# A nanobody against FlgN, one change at a time

Our target is FlgN, a flagellar biosynthesis protein from Desulfurobacterium; proteins of this family act as export chaperones for parts of the flagellum. The binder is a nanobody, a single antibody domain that reaches its target mainly through three loops, CDR1, CDR2 and CDR3. Every structure and every binding effect I describe comes from computation on modelled structures; nothing here has been measured.

Here are the two chains, each numbered straight through from its first residue.

Target, FlgN: MNVKEELDTLVKLLEEENILLKKGITEPKAADRLLQISKEKRNILAELAKLEAKDLNPFKETIEKIEELNKRNSLLLLNNMDMLEETVKALIPEEYIEVYSKDGKLAQNRSIFGKKV

Starting nanobody: QVQLVESGGGSVQAGGSLRLSCAASGTTSNIRAYGWFRQAPGKEREGVAALSLGLGMAYYADSVKGRFTVSLDNAKNTVYLQMNSLKPEDTALYYCAALEGFVFGPKQLGAADYWGQGTQVTVSA

Predicted complex (target, then binder):
Amino acid sequence: MNVKEELDTLVKLLEEENILLKKGITEPKAADRLLQISKEKRNILAELAKLEAKDLNPFKETIEKIEELNKRNSLLLLNNMDMLEETVKALIPEEYIEVYSKDGKLAQNRSIFGKKV
Amino acid sequence: QVQLVESGGGSVQAGGSLRLSCAASGTTSNIRAYGWFRQAPGKEREGVAALSLGLGMAYYADSVKGRFTVSLDNAKNTVYLQMNSLKPEDTALYYCAALEGFVFGPKQLGAADYWGQGTQVTVSA
């Protein structure tokens, strides 16, 4: 696994997700793409979970960008809930809304993510 | 400085449940992840569950998947570990941990910046 390549791919997915969320989730093709992005993110995160903490240290700037992008996308998703509730529910695991996690390897808990992201 | 105080440990029969709490206080604004670590007698310490605040994700060790749930109450700065279907092999000293570094899974908890004193969980057959 090339850690830098996986992190760069995750950045690109988050940037595309951001664009789709800003346009609003009213078209089925946009909703389908967001679900596919969630699956691809989950796969990358599963690979990253196998690493030691020291293996991540060289990529501090990229990981900080990922965290920033993810926070922005989470806020956009929450802002869309009143307008696009059905699509937003499909993007958020039923048991883990506050994390917005698609990592099916681990259990989810909606109470964790609160509205204070 | 961040201070972590665990509670909720105890003795329970196999199949039972416990909920551990970890109250975080101090300068928590730089924390990127919380999690739970455990150490059984004669064994190496093991990351059990991690919660990435930056990624909004929870991660679990394979040995506890489907049985344990980690959560955070942001208003109280309190991390929980709900442990269901407990087995004797879950007997261990459980530590709360907090990281200013990055976490994508519980394996990375070993680099935690802050540790609690631990709370004992004992599961009898």

Let's look at how the start is modelled to sit. It lies on helices and a connecting loop of the target. From CDR3, binder Phe104 reaches a greasy patch of target Leu45, Leu48, Ala49, Leu56 and Ile63. Its neighbour Phe102 lies over target Lys60, Ile63, Glu64 and Glu67. Binder Lys107 pairs with target Glu52, and the side chain of binder Gln108 hydrogen-bonds to the backbone of target Leu48 and Leu51. CDR1 supplies Arg32, which forms salt bridges with target Glu64 and Glu67. CDR2 adds Met57 against target Leu45, and a hydrogen bond from the backbone of Leu55 to target Asn70.

Each variant is built on the best design so far, which I call the template. A change is carried forward only if its variant is predicted to beat the template.

## Arg32 to Val, with Met57 to Asp

The first variant touches two loops. Arg32 holds the salt bridges to target Glu64 and Glu67, and Met57 rests on target Leu45. What would you guess? Provided both changes are present, the binder's hold on the target is predicted to loosen, and by a wide margin. The template stays. Neither new residue is placed with confidence. Probably the loss of a positive charge facing acids, and a new charge facing leucine, both matter, but the pair can't be separated.

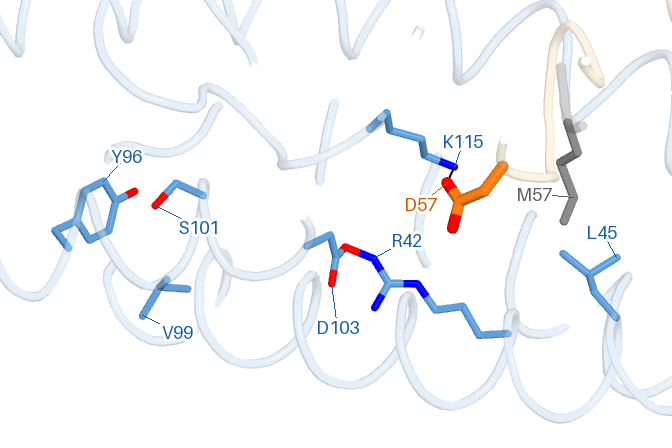
Met57 to Asp on the binder, old side chain gray and new one orange, with target residues including Leu45, Tyr96 and Val99 in blue. The close-ups each come from a single predicted structure, whose polar contacts are dashed; some don't hold up in repeat predictions, and the text doesn't count them.

## Leu55 to Pro, with Ala58 to Ser

Next, CDR2 alone. The backbone of Leu55 hydrogen-bonds to target Asn70, while Ala58 has no steady partner. Where these two changes are made, this binder's predicted affinity slips badly, so the template is kept. The model gives no reliable placement for either residue. One likely factor is that proline's backbone has less capacity for hydrogen bonding than leucine's, though serine's share is unknown.

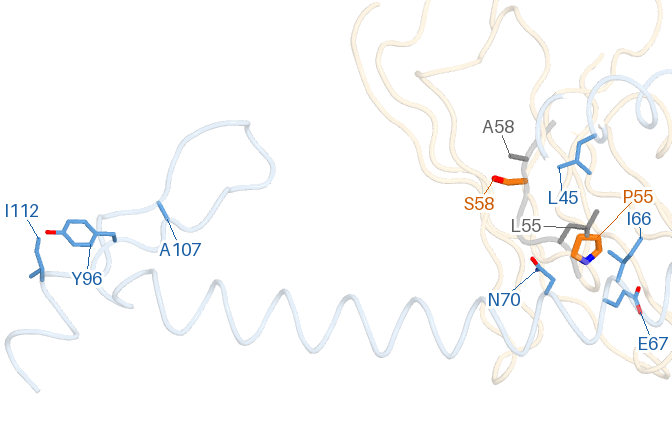
Leu55 to Pro and Ala58 to Ser on the binder, beside target residues including Glu67, Asn70 and Tyr96.

## Lys107 to Gly

Now a single change in CDR3. Lys107 lies against target Glu52 and forms a salt bridge with it. As for Lys107 to Gly on this binder: it is expected to bind the target more loosely, a plain loss. We return to the template. Gly107 makes no steady contact and the whole pose moves. The inference is simple: glycine has no charge with which to answer Glu52.

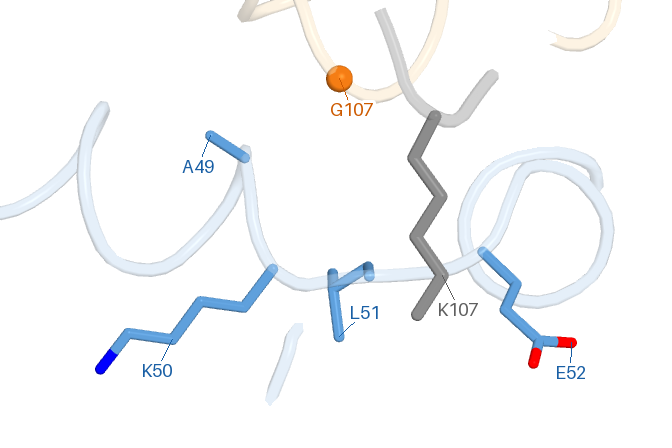
Lys107 to Gly on the binder, with target Ala49, Lys50, Leu51 and Glu52.

## Gly56 to His, with Phe104 to Gln

Gly56, in CDR2, only grazes target Tyr96, Val99 and Tyr100. Phe104 is the residue in the greasy patch. Provided both changes are present, the binder's hold is predicted to loosen greatly, and the template stands. Neither His56 nor Gln104 is confidently positioned. A polar side chain probably suits that patch poorly, but histidine may contribute to the loss.

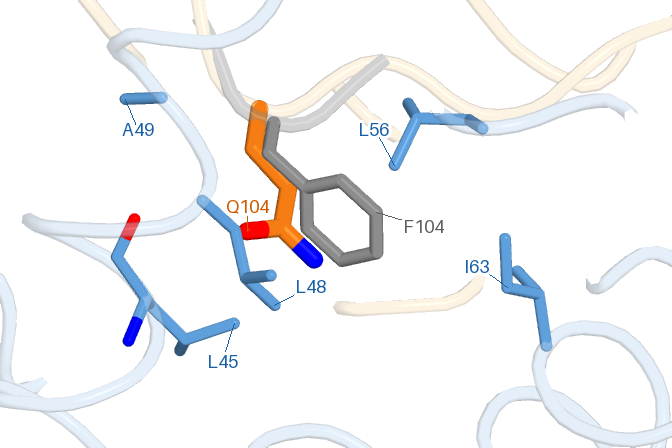
Phe104 to Gln, laid onto the earlier design's pose, with target Leu45, Leu48, Ala49, Leu56 and Ile63.

## Gly105 to Pro

Between the patch residue and the lysine lies Gly105, which has only a light touch on target Ala49. Where Gly105 becomes Pro, this binder's computed affinity drops steeply. The change is dropped. Pro105 has no dependable position in the model. The old contact is too slight to explain so large an effect; perhaps the loop needs glycine's flexibility, which proline lacks.

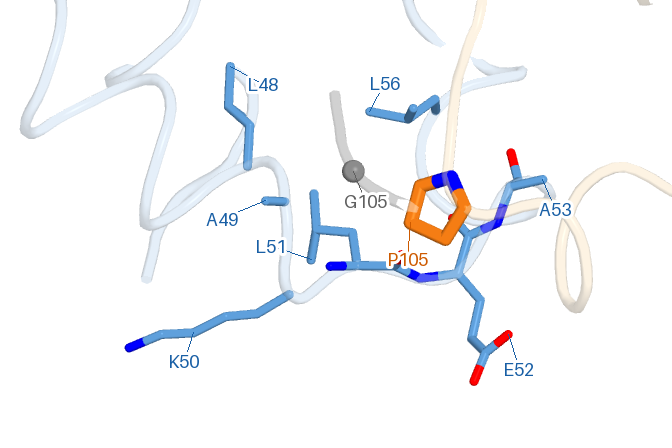
Gly105 to Pro, laid onto the earlier design's pose, near target residues including Ala49, Leu51 and Glu52.

## Phe102 to Met, with Phe104 to Lys

This variant replaces both CDR3 aromatics. Phe102 covers target Lys60, Ile63, Glu64 and Glu67; Phe104 fills the patch from Leu45 to Ile63. On this binder, the pair is predicted to bind the target far more loosely, so we keep the template. Both new side chains lack a trustworthy pose. A charge among leucines is a plausible culprit, but methionine at 102 could share the blame.

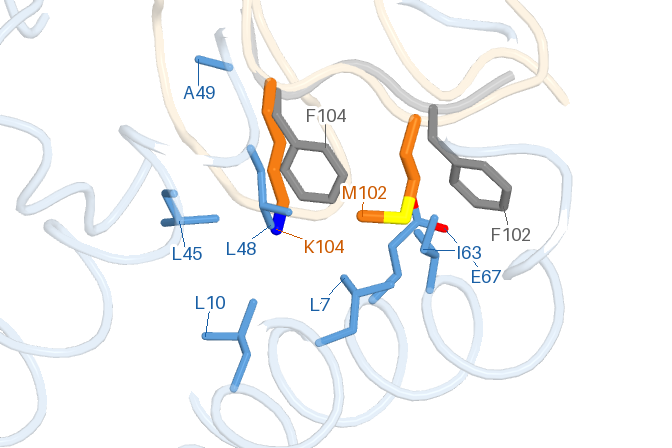
Phe102 to Met and Phe104 to Lys, laid onto the earlier design's pose, with target residues including Leu45, Leu48, Ile63 and Glu67.

## Gly54 to Ser, with Phe104 to Met

What if position 104 stays greasy but loses its ring? Phe104 has the same patch partners as before, and Gly54, in CDR2, brushes target Glu67 and Asn70. Provided both changes are present, the binder's hold is modelled to loosen, plainly rather than drastically. The template survives. Neither residue is placed with confidence. Methionine keeps the oily character but not the aromatic ring, which may be part of the cost; serine's effect is not isolated.

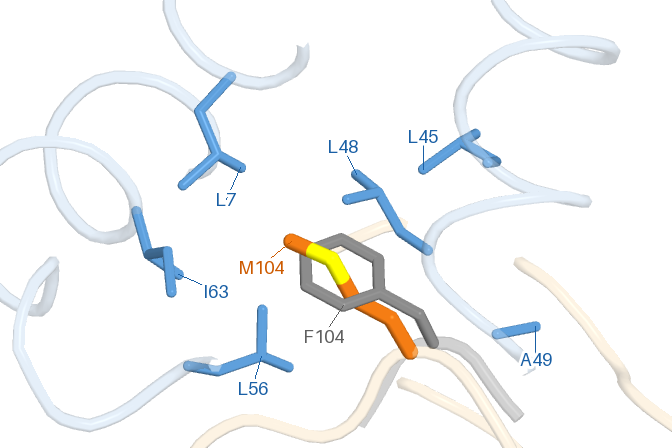
Phe104 to Met on the binder, with target residues including Leu45, Leu48, Leu56 and Ile63.

## Gly54 to Lys, with Gly105 to Phe

Two glycines change here. Gly54 lightly touches target Glu67 and Asn70, and Gly105 lightly touches target Ala49. Where both are replaced, this binder's predicted affinity falls sharply, and the template remains. The model settles on no clear position for Lys54 or Phe105. Lysine might have been drawn to Glu67, but no such contact can be claimed. Bulk at 105 is a possible problem, not a proven one.

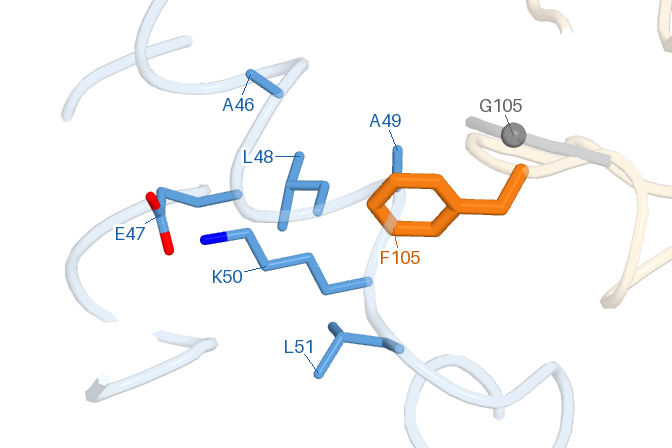
Gly105 to Phe, laid onto the earlier design's pose, near target residues including Leu48, Ala49 and Lys50.

## Met57 to Val, with Tyr59 to Arg

Back to CDR2. Met57 rests on target Leu45, and Tyr59 has no steady target contact. As for this pair on the binder: it is predicted to bind the target about as well as the template, which is therefore kept. The pose shifts. Val57 now lies on target Tyr96, while Arg59 covers target Leu45 and Ala46. Perhaps the new contacts make up for the lost one.

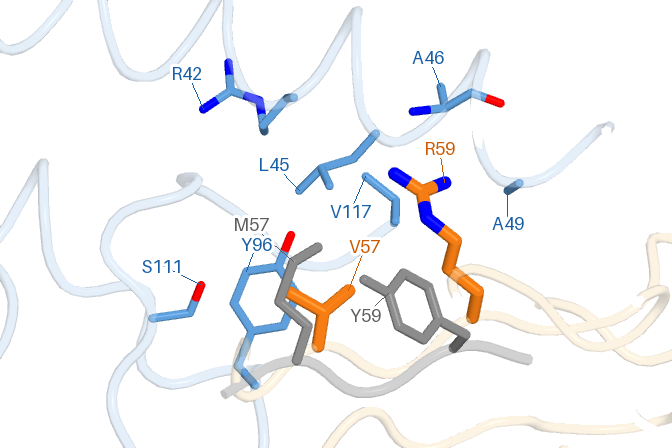
Met57 to Val and Tyr59 to Arg on the binder, with target residues including Leu45, Ala46 and Tyr96.

## Met57 to Ile

Here position 57 changes alone, and the methionine again starts on target Leu45. Provided Ile57 is present, the binder's hold is expected to stay much the same. With no gain, the template is unchanged. The pose moves, and Ile57 only skims Leu45. One greasy side chain replaces another, which may be why little is lost.

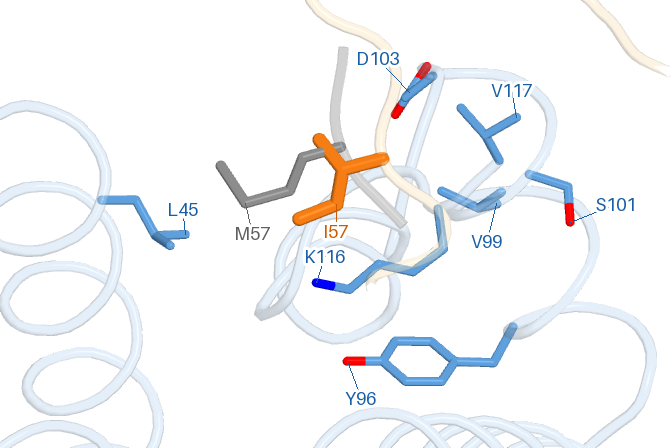
Met57 to Ile on the binder, with target residues including Leu45, Tyr96 and Val99.

## Tyr59 to Phe, with Gly105 to Tyr

Tyr59 has no steady partner, and Gly105 still has its faint touch on target Ala49. Where both changes are made, this binder's modelled affinity slips a long way, and neither is kept. No confident placement emerges for either ring. Tyrosine is far larger than glycine, so crowding at 105 is a fair suspicion, but the contacts don't settle it.

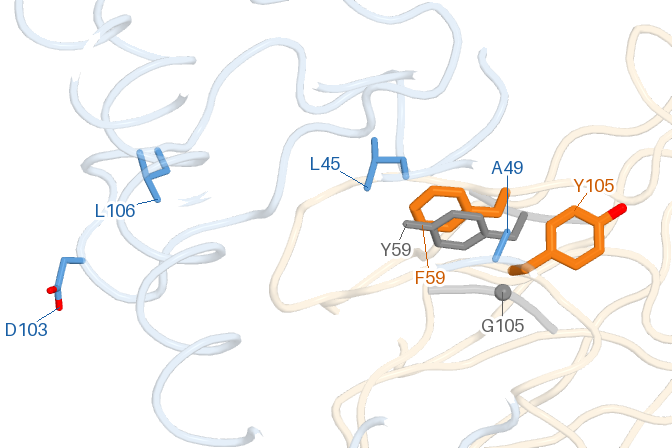
Tyr59 to Phe and Gly105 to Tyr on the binder, with target Leu45, Ala49, Asp103 and Leu106.

## Ala58 to Pro, with Tyr59 to Leu

Two neighbours in CDR2 change, and neither Ala58 nor Tyr59 has a steady target contact beforehand. On this binder, the pair is predicted to bind the target more tightly, a plain gain. Both changes are carried forward, and this variant becomes the template. Pro58 now lies against target Glu95, while Leu59 still touches nothing steadily. The pose shifts: Phe104 gains target Leu7, and Phe102 gives up Lys60 and Glu64. The new contact at 58 may help, but the two changes are not separated.

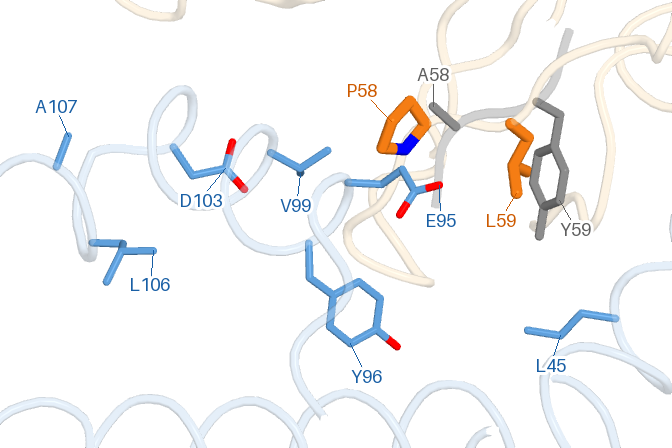
Ala58 to Pro and Tyr59 to Leu on the binder, with target residues including Leu45, Glu95 and Tyr96.

## Gly56 to Asp, with Phe104 to Glu

On the new template, Gly56 grazes target Tyr96 and Val99, and Phe104 sits among target Leu7, Leu45, Leu48, Leu56 and Ile63. Provided both changes are present, the binder's hold is predicted to loosen severely. The template holds its place. Neither acid is reliably positioned. A negative charge is likely a poor fit for that greasy patch, though Asp56 may also hurt.

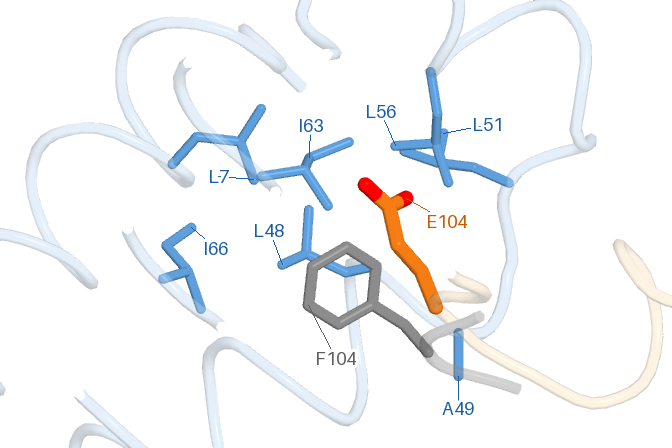
Phe104 to Glu, laid onto the earlier design's pose, with target residues including Leu7, Leu48, Leu56 and Ile63.

## Lys107 to Gly, on the new template

The same change as before, in a new setting. Lys107 again lies against target Glu52 and bridges to it. Where Lys107 becomes Gly, this binder's computed affinity slips, once more a plain loss, and lysine stays. Gly107 finds no steady contact, the pose shifts, and Gln108 loses target Leu56. The missing charge opposite Glu52 remains the likely reason.

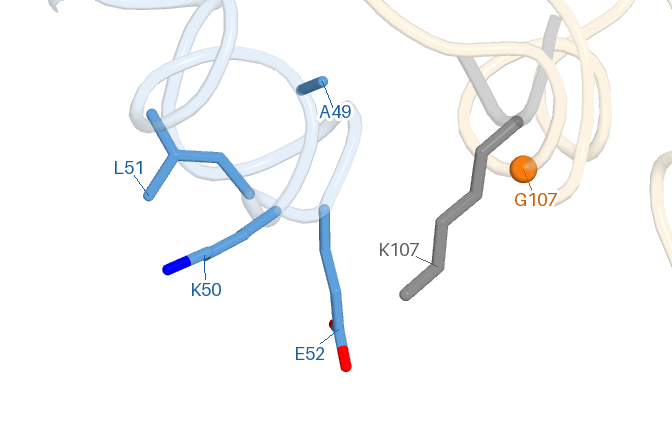
Lys107 to Gly on the updated binder, with target Ala49, Lys50, Leu51 and Glu52.

## Phe102 to Ile, with Gly105 to Asn

Phe102 now covers target Ile63 and Glu67, and Gly105 still barely meets Ala49. As for this pair on the binder: it is predicted to bind the target much more loosely, so the template is retained. The model commits to no position for Ile102 or Asn105. Isoleucine is greasy but has no ring, and asparagine is bulkier than glycine; either could matter.

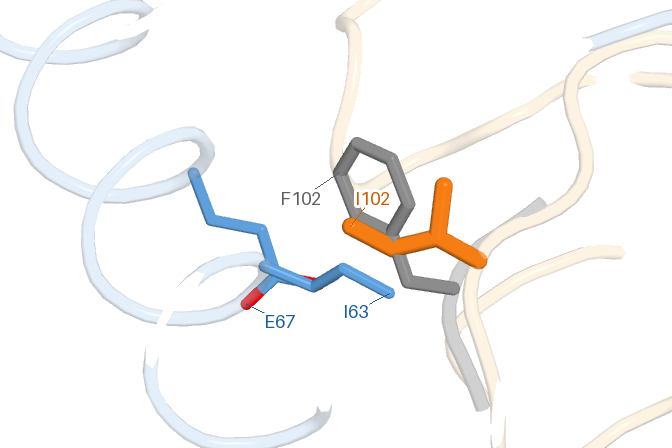
Phe102 to Ile on the binder, with target Ile63 and Glu67.

## Pro58 to Leu

Finally, position 58 by itself, where the proline rests on target Glu95. Provided Leu58 is present, the binder's hold is predicted to tighten, a plain gain, and the change is carried forward. Leu58 keeps the packing on Glu95 and adds a backbone-to-backbone hydrogen bond with it, something leucine's backbone is better equipped for than proline's. The pose shifts too. Leu55 gains target Glu67, Met57 meets Leu45, and Phe102 recovers Lys60. In exchange, Phe104 leaves Leu7, Lys107 loses its packing on Glu52, and Gln108 loses Leu56.

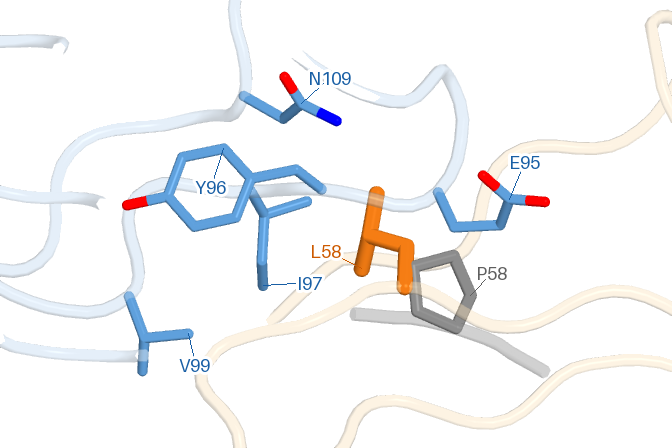
Pro58 to Leu on the binder, with target Glu95, Tyr96, Ile97, Val99 and Asn109.

## The best design, and what this target wants

That last variant is the overall best. It differs from the start by Ala58 to Leu and Tyr59 to Leu, and is predicted to bind far better, with moderate confidence in its interface.

Final nanobody: QVQLVESGGGSVQAGGSLRLSCAASGTTSNIRAYGWFRQAPGKEREGVAALSLGLGMLLYADSVKGRFTVSLDNAKNTVYLQMNSLKPEDTALYYCAALEGFVFGPKQLGAADYWGQGTQVTVSA

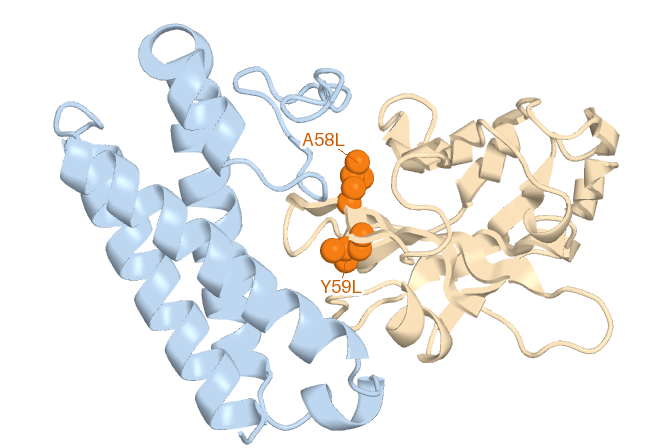
The whole final complex, target pale blue and binder pale orange, with the side chains that differ from the start as orange spheres.

So what do the predictions favor? At the centre, a large aromatic at 104 for the greasy patch of Leu45, Leu48, Leu56 and Ile63. Glutamine, lysine, glutamate and methionine all come out worse there, though always alongside another change. Phenylalanine at 102 also looks worth keeping, on similarly shared evidence.

Around that centre, charge matters. Lysine at 107 has the clearest support, since its loss alone costs predicted binding on two templates; in the final model it bridges to Glu52 and its side chain hydrogen-bonds to the backbone of Lys50. Arginine at 32, facing Glu67, makes chemical sense but is never tested alone. The side chain of Gln108, bonded to the backbone of Leu48 and Leu51, is never changed at all.

In CDR2, leucine at 58 is favored over proline, with its contacts to Glu95. Position 57 tolerates isoleucine, and valine in company, so a greasy residue seems enough; aspartate there appears only in a losing pair. What leucine at 59 contributes remains open.

And what to avoid? Proline at 105, clearly. Phenylalanine, tyrosine and asparagine fare badly there too, each in company, so glycine is the safe choice. Be wary of proline at 55, whose backbone bonds to Asn70, and of polar or charged side chains pointed into the leucine patch.